Shaping a nanobody against a phenylalanine–tRNA ligase domain

The target is the FDX-ACB domain of the phenylalanine–tRNA ligase beta subunit from Prochlorococcus marinus subsp. pastoris: PTVPKMERDINFIFNKKYLVSEIISQIKKSGTKLLENVNLIDVYDDDSFGKEFISYTFRLSYRDSEKTLLDSDIGYLHDSVVEIIEKKFSTKLR

The starting binder is a 120-residue nanobody: QGQLVESGGGLVQPGGSLRLSCADAGSTLGYAITGWYRQAPGKERELVARIDFSGDTGYADFVKGRFTISRDNAKSTLYLQMNSLKPEDTAMYYCAKLENTESARPKTYWGQGTRVTVSA

This is the structural model for those sequences.
Amino acid sequence: PTVPKMERDINFIFNKKYLVSEIISQIKKSGTKLLENVNLIDVYDDDSFGKEFISYTFRLSYRDSEKTLLDSDIGYLHDSVVEIIEKKFSTKLR
Amino acid sequence: QGQLVESGGGLVQPGGSLRLSCADAGSTLGYAITGWYRQAPGKERELVARIDFSGDTGYADFVKGRFTISRDNAKSTLYLQMNSLKPEDTAMYYCAKLENTESARPKTYWGQGTRVTVSA
């Protein structure tokens, strides 16, 4: 039997100068061993505020092979991942 | 649409100045890419200036050097200082912000607009 995973989607506007691979790498680094997988699941290229911006949505899968995670188990970690992405890539979640 | 309210438009002579203001009742300007658009009769809405999350500014080629965008996050107000106004600057001017969401595509909010008329 497999321990279930916990998924969180994050969406941010990014400057296009940042490569998707750079963003994924930073998310993986920030997520510790609990972060099993990061997938780019949506790209939205709306240039209404300039051609240099793009929206990416990433799906983060958290899992501990030995226990079923609760929201409380990953809340702080996930918030810190979001915070690091905001600072590293000059974007902000409200 | 009820979160952004523009003011400061009016009638001005060529060469004159106006300062547009945009108040954000949602108090989220610092968490958004923000900007000014304009739309003249019979034309498409066009970006005039924008300011990103870091405070970096960008301007359309037609307004560079004459207009200055600024943002006061403490007052939740976006400004457009317009100098050396020309008749071709006549348009409705709209404030807009583009916000990240938690798990979905970003959302754009628009103000109702303020009219600027530059007339000899």
């Amino acid at each position: 039997p497999t321990v279930p995973k916990m998924e969180r989607d994050i969406n941010f506007i990014f400057n296009k100068k940042y490569l998707v691979s750079e963003i994924i790498s930073q998310i993986k680094k920030s997520g510790t061993k609990l972060l099993e997988n990061v997938n780019l699941i949506d790209v939205y290229d709306d240039d209404s505020f300039g051609k240099e911006f793009i929206s990416y949505t990433f799906r983060l899968s958290y899992r501990d092979s030995e226990k079923t995670l609760l929201d409380s188990d990953i809340g702080y970690l996930h918030d810190s991942v979001v915070e690091i992405i905001e600072k590293k890539f000059s974007t902000k979640l409200r | 649409q009820g979160q952004l309210v523009e003011s400061g438009g009016g009638l001005v002579q060529p060469g004159g100045s106006l300062r547009l203001s945009c108040a954000d009742a949602g108090s989220t300007l610092g968490y958004a890419i923000t900007g000014w658009y304009r739309q003249a009769p019979g034309k498409e809405r066009e970006l005039v200036a924008r300011i990103d999350f870091s405070g970096d500014t960008g301007y359309a080629d037609f307004v560079k050097g004459r207009f200055t965008i600024s943002r006061d996050n403490a007052k939740s107000t976006l400004y457009l200082q317009m100098n050396s106004l020309k008749p071709e600057d006549t348009a409705m001017y709209y404030c807009a912000k583009l916000e990240n969401t938690e798990s979905a595509r970003p959302k754009t909010y628009w103000g109702q607009g303020t009219r600027v008329t530059v007339s000899a």

The target site combines hydrophobic Ile13, Tyr44, Phe49 and Phe53, acidic Asp42 and Glu52, and a loop from Ser90 to Arg94. Numbering is sequential along each chain, not an antibody scheme.

Every structure and effect here is computed, not measured. Each round makes replacements in the parent, the best binder so far.

Problem 1. Gly58 in CDR2 has no steady contact, and Ala104 in CDR3 grazes target Asn11. Is the Gly58→Lys, Ala104→Gly variant predicted to bind more tightly than the parent?

Solution. Yes, and it becomes the parent. Lys58 forms a salt bridge with target Glu52, while Gly104 still grazes Asn11. The charge pair is the likelier cause, though neither replacement is tested alone.

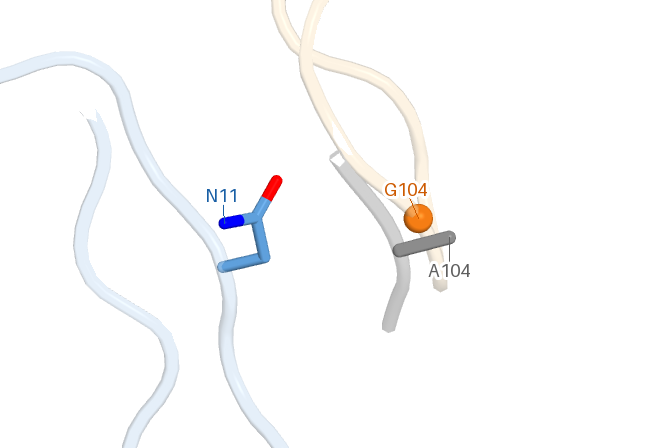
Ala104→Gly near target Asn11, with old side chain gray, new orange and target blue. Dashes in these pictures mark polar contacts in a single prediction; a bond that most other predictions lack is treated as absent in the text.

Problem 2. Leu98 in CDR3 rests against target Ile13, Asp46 and Phe49; Ser103 has no steady partner. With Leu98→Arg and Ser103→Tyr, how would the binder fare?

Solution. Likely on par with the parent, which stays. Arg98 keeps those contacts and adds a salt bridge and hydrogen bond to Asp46; Tyr103 stays free. The cost of burying a charge may cancel the gain.

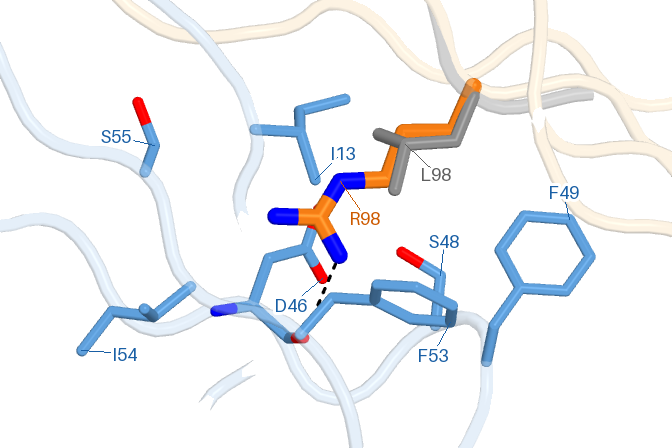
Leu98→Arg among target Ile13, Asp46 and Phe49.

Problem 3. Ile33 (CDR1) and Arg50 (CDR2) meet target Phe49 and Phe53, and Arg50 pairs with target Glu52. Pro106 (CDR3) sits on target Ile13, Tyr44 and Ser55. Do Ile33→Tyr, Arg50→Lys and Pro106→Gln raise predicted binding?

Solution. They don't; they lower it sharply. No reliable pose emerges, so the blame cannot be divided.

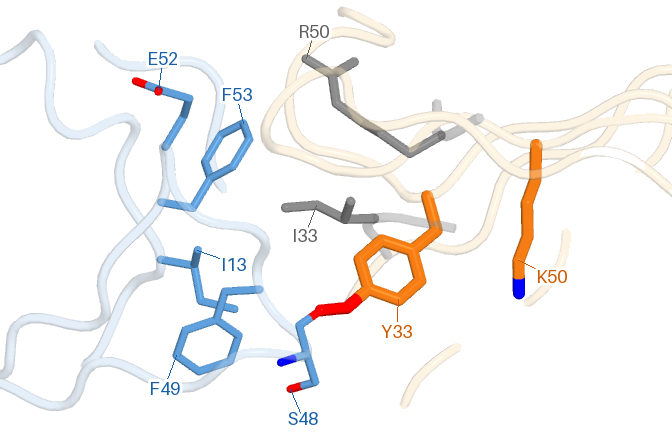
Ile33→Tyr and Arg50→Lys near target Phe49, Glu52 and Phe53.

Problem 4. Asn100 in CDR3 touches target Ile13 and hydrogen-bonds to the target's Lys92 backbone. Is predicted binding impaired by Asn100→Trp?

Solution. Yes, impaired. Trp100 bonds to target Asn11 and spreads over Phe12, Ile13 and Lys92 to Arg94, but the backbone bond and binder Lys58's salt bridge disappear. Bulk seems a poor substitute for a small polar fit.

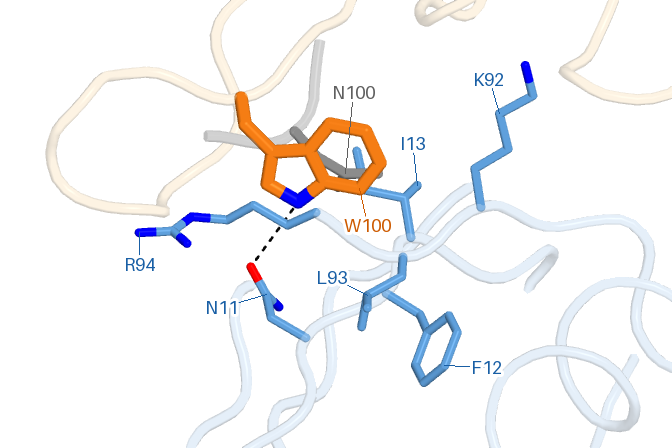
Asn100→Trp near target Asn11 and Lys92, with the old binder overlaid on the new pose.

Problem 5. Gly30 (CDR1), Ala96 and Glu99 (CDR3) brush target Lys92, Phe49 and Ile13, respectively. How would Gly30→Ser, Ala96→Met and Glu99→Gln change the interaction?

Solution. They are predicted to strengthen it, and all carry forward. The Ser30 backbone bonds to target Lys92, Met96 grazes target Ser48, and Gln99 still brushes Ile13. Target Phe49 trades binder Ile33 and Tyr37 for Pro106, and binder Trp110 reaches Ser48, suggesting a better seating of this target helix.

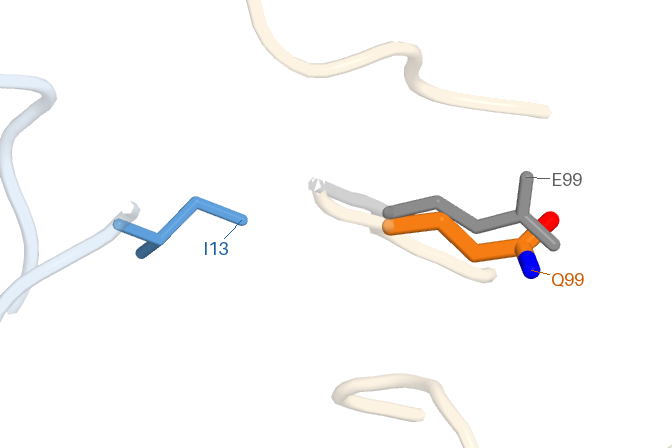
Glu99→Gln beside target Ile13.

Problem 6. Binder Phe53 (CDR2) covers target Ile13 and Ser90 to Lys92, and binder Ser54 grazes Ser90. Asn100 hydrogen-bonds to target Ile13, Thr91 and Lys92. How would a binder carrying Phe53→Gln, Ser54→Asn and Asn100→Phe fare?

Solution. Likely far worse than the parent, with no dependable pose. Removing both aromatic packing and the amide's hydrogen bonds is a plausible cause.

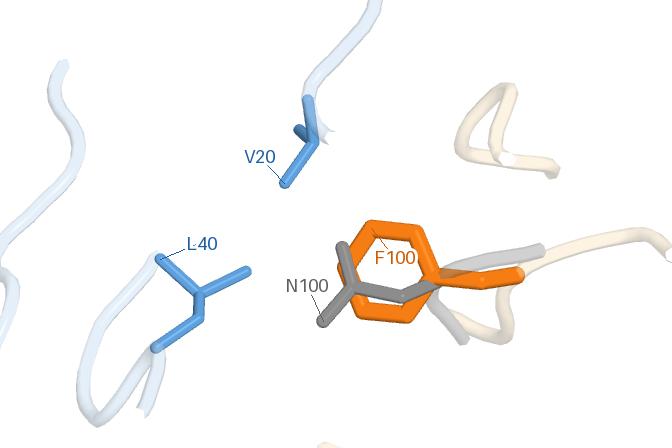
Asn100→Phe near target Val20 and Leu40, with the old binder overlaid on the new pose.

Problem 7. Pro106 lies against target Ile13, Phe49 and Ser55. Does Pro106→Ser raise predicted binding?

Solution. It doesn't; it lowers it greatly. Ser106 keeps Ile13 and hydrogen-bonds to target Asn11 and Ser55, but leaves Phe49. Proline's ring probably supplies nonpolar packing and loop rigidity that these bonds cannot replace.

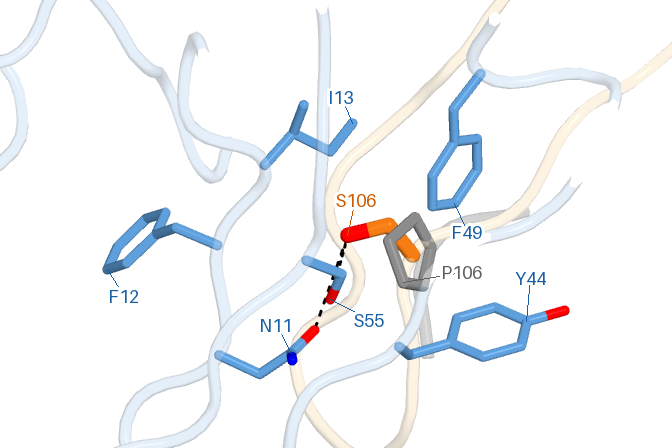
Pro106→Ser among target Asn11, Ile13, Phe49 and Ser55.

Problem 8. Glu102 in CDR3 skims target Leu93. Is predicted binding impaired by Glu102→Gln?

Solution. No, it's preserved, and the parent stays. Gln102 skims target Leu93 and Arg94, so the negative charge looks dispensable. Binder Ser30 and Tyr37 lose hydrogen bonds without evident cost.

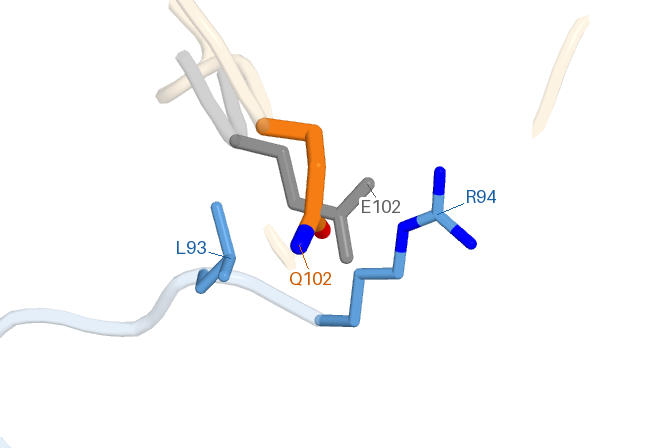
Glu102→Gln beside target Leu93 and Arg94.

Problem 9. Met96 grazes target Ser48, Thr101 grazes target Asn11 and Leu93, and Ser103 is free. How would Met96→Ala, Thr101→Leu and Ser103→Tyr change the interaction?

Solution. They are expected to weaken it. Ala96 meets target Phe49, Leu101 adds a faint contact with target Arg94, and Tyr103 finds no partner. Phe49 shifts from binder Pro106 back to Ile33, perhaps undoing round 5's seating.

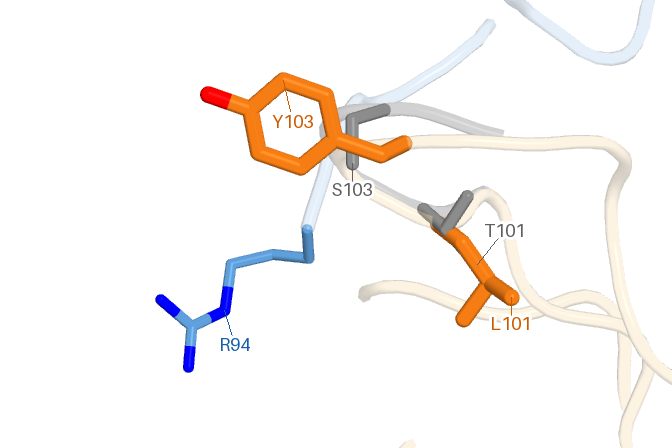
Thr101→Leu and Ser103→Tyr with target Arg94.

Problem 10. The Ser30 backbone bonds to target Lys92, and Met96 lies near target Ser48. With Ser30→Ala and Met96→Ala, how would the binder fare?

Solution. Likely worse than the parent. Ala30 loses contact, and target Phe49 again meets Ala96 and leaves binder Pro106. Two setbacks sharing Met96→Ala suggest that methionine matters, though neither isolates it.

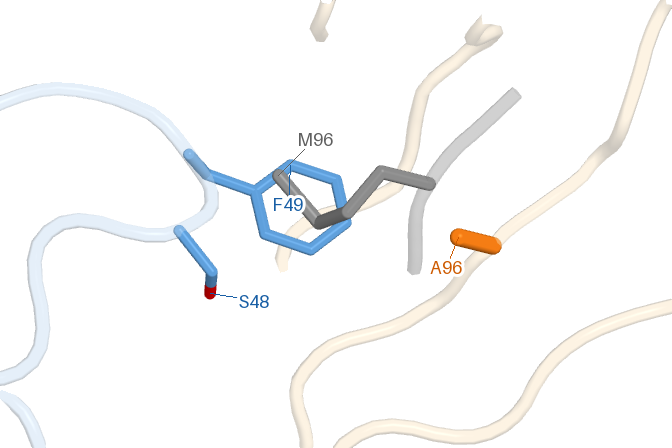
Met96→Ala near target Ser48 and Phe49.

Problem 11. Ser30 reaches target Lys92 through its backbone. Does Ser30→Gly alone raise predicted binding?

Solution. It doesn't; binding is flat, and Ser30 stays. Glycine makes the same bond, so the serine side chain probably contributes little.

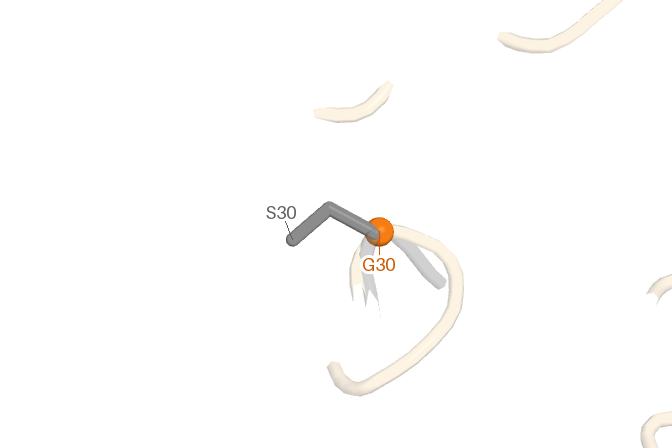
Ser30→Gly, with no target residue close enough to draw.

Problem 12. Glu102 lightly touches target Leu93. Is predicted binding impaired by the charge reversal Glu102→Arg?

Solution. No, it's preserved, and the parent stays. Arg102 touches Leu93 just as lightly, consistent with a peripheral position indifferent to charge.

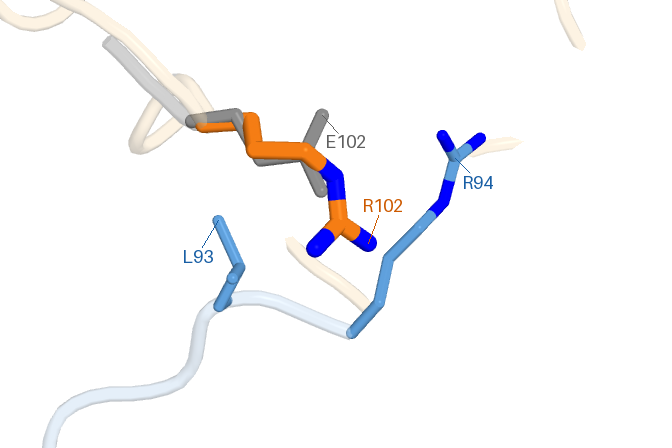
Glu102→Arg beside target Leu93 and Arg94.

Problem 13. Leu98 contacts target Ile13 and Phe49. How would Leu98→Met change the interaction?

Solution. No change is predicted, and Leu98 stays. Met98 meets target Ser48, Phe49 and Phe53; its flexible chain apparently offers equivalent packing.

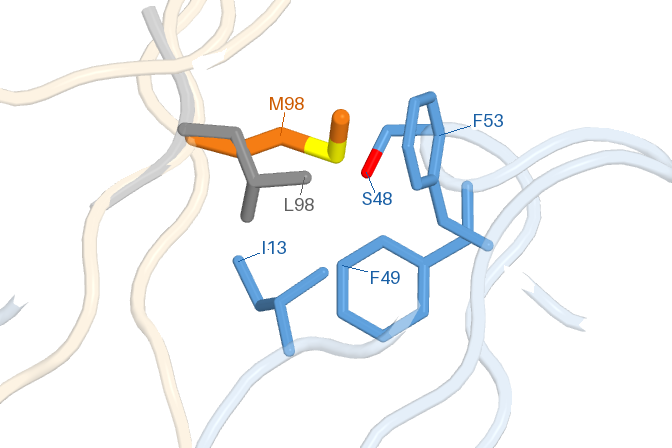
Leu98→Met among target Ile13, Ser48, Phe49 and Phe53.

Problem 14. Again Leu98 starts against target Ile13 and Phe49. Is the Leu98→Phe variant predicted to bind more tightly than the parent?

Solution. No, far less tightly. Phe98 keeps both contacts and adds target Phe53, so the contacts don't explain the loss. A rigid ring may crowd this spot.

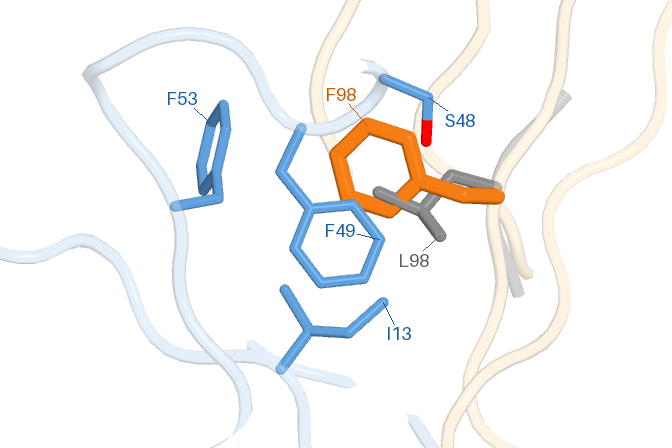
Leu98→Phe among target Ile13, Phe49 and Phe53.

Problem 15. Ile33 meets target Phe53, Gln99 brushes target Ile13, and Pro106 covers target Ile13, Phe49 and Ser55. With Ile33→Val, Gln99→Val and Pro106→Leu, how would the binder fare?

Solution. Likely far worse, and its placement is uncertain. Round 7 makes the lost proline the chief suspect.

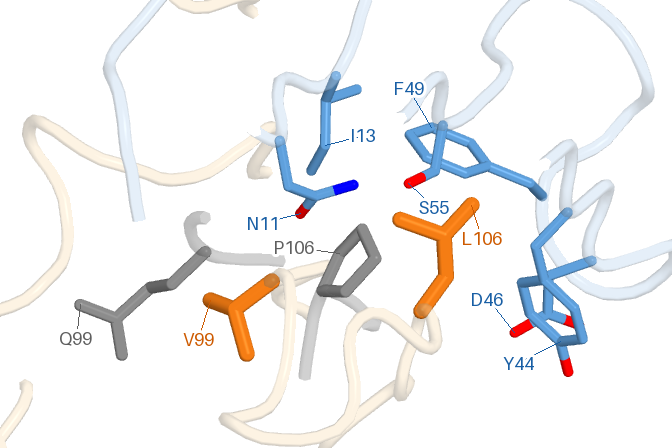
Pro106→Leu and Gln99→Val near target Ile13, Tyr44 and Phe49.

Problem 16. Gly35 in CDR1 has no steady target contact. Does Gly35→Ile raise predicted binding?

Solution. It does, and the variant becomes the parent. Ile35 only grazes target Ser48, but binder Thr108 moves from Ser48 to target Phe49, and binder Lys58 regains its salt bridge with target Glu52. The added bulk may help indirectly, by supporting neighboring side chains.

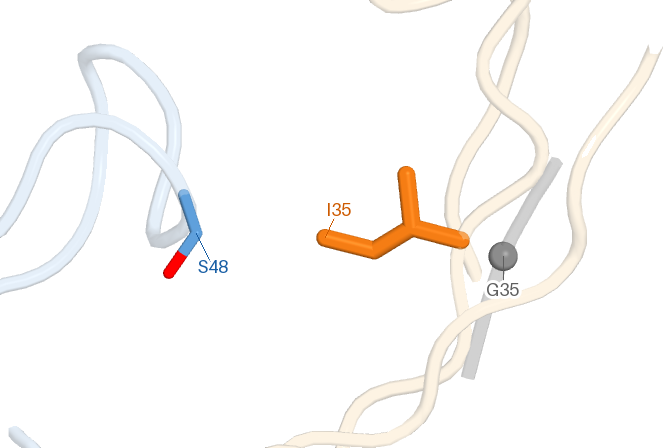
Gly35→Ile near target Ser48.

Problem 17. Asn100 bonds to target Ile13, Thr91 and Lys92; Pro106 rests on target Ile13, Tyr44, Phe49 and Ser55. Is predicted binding impaired by Asn100→Ile with Pro106→Gly?

Solution. Yes, severely, and no trustworthy pose remains. Lost hydrogen bonds and a looser loop would fit rounds 4 and 7.

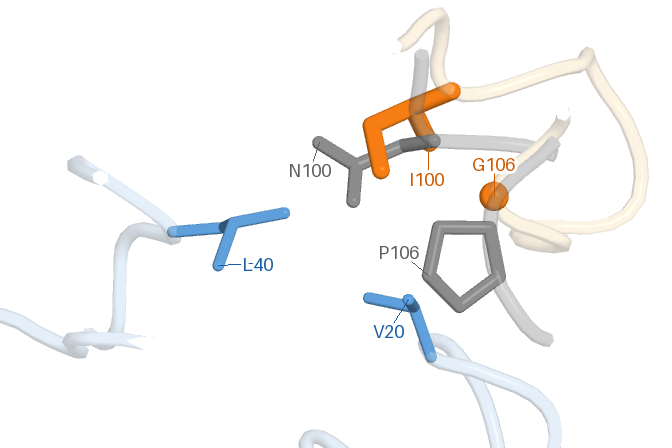
Asn100→Ile and Pro106→Gly near target Val20 and Leu40, with the old binder overlaid on the new pose.

Problem 18. Gly104 grazes target Asn11, while Arg105 pairs with target Asp42 and leans on Tyr44. How would Gly104→Thr and Arg105→Thr change the interaction?

Solution. They are predicted to weaken it greatly, leaving the pose unresolved. Threonine cannot make arginine's salt bridge and may also strain the loop at 104; either could be responsible.

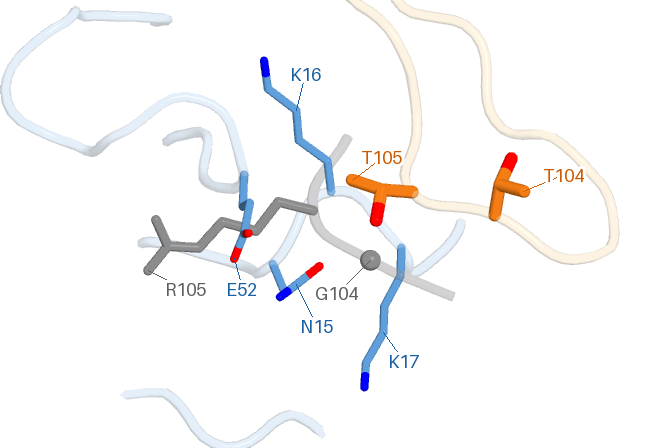
Gly104→Thr and Arg105→Thr near target Asn15, Lys16 and Lys17, with the old binder overlaid on the new pose.

The best design comes from round 16 and is predicted to bind far better than the start. It carries Gly30→Ser, Gly35→Ile, Gly58→Lys, Ala96→Met, Glu99→Gln and Ala104→Gly: QGQLVESGGGLVQPGGSLRLSCADAGSTLSYAITIWYRQAPGKERELVARIDFSGDTKYADFVKGRFTISRDNAKSTLYLQMNSLKPEDTAMYYCMKLQNTESGRPKTYWGQGTRVTVSA

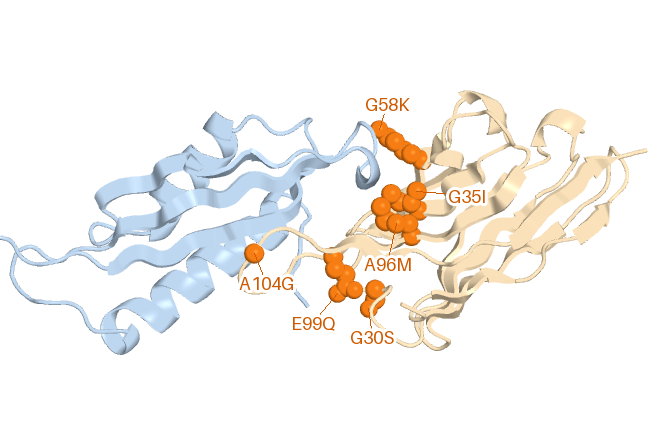
The final complex, with target pale blue, binder pale orange and changed side chains as orange spheres.

The predictions favor an interface carried by CDR3: a small amide, Asn100, bonding to the target backbone; Pro106 on target Ile13, Tyr44 and Phe49; and leucine or methionine at 98. They also favor isoleucine at 35, near target Ser48. Less directly, combined replacements support binder Met96, an aromatic at binder 53 against the target loop, and positive side chains at 58 and 105 facing target Glu52 and Asp42.

Charge at binder 102 appears unimportant, and glycine serves as well as serine at 30. The predictions disfavor phenylalanine at 98, large or hydrophobic side chains at 100, and giving up Pro106, even when the replacement makes new contacts.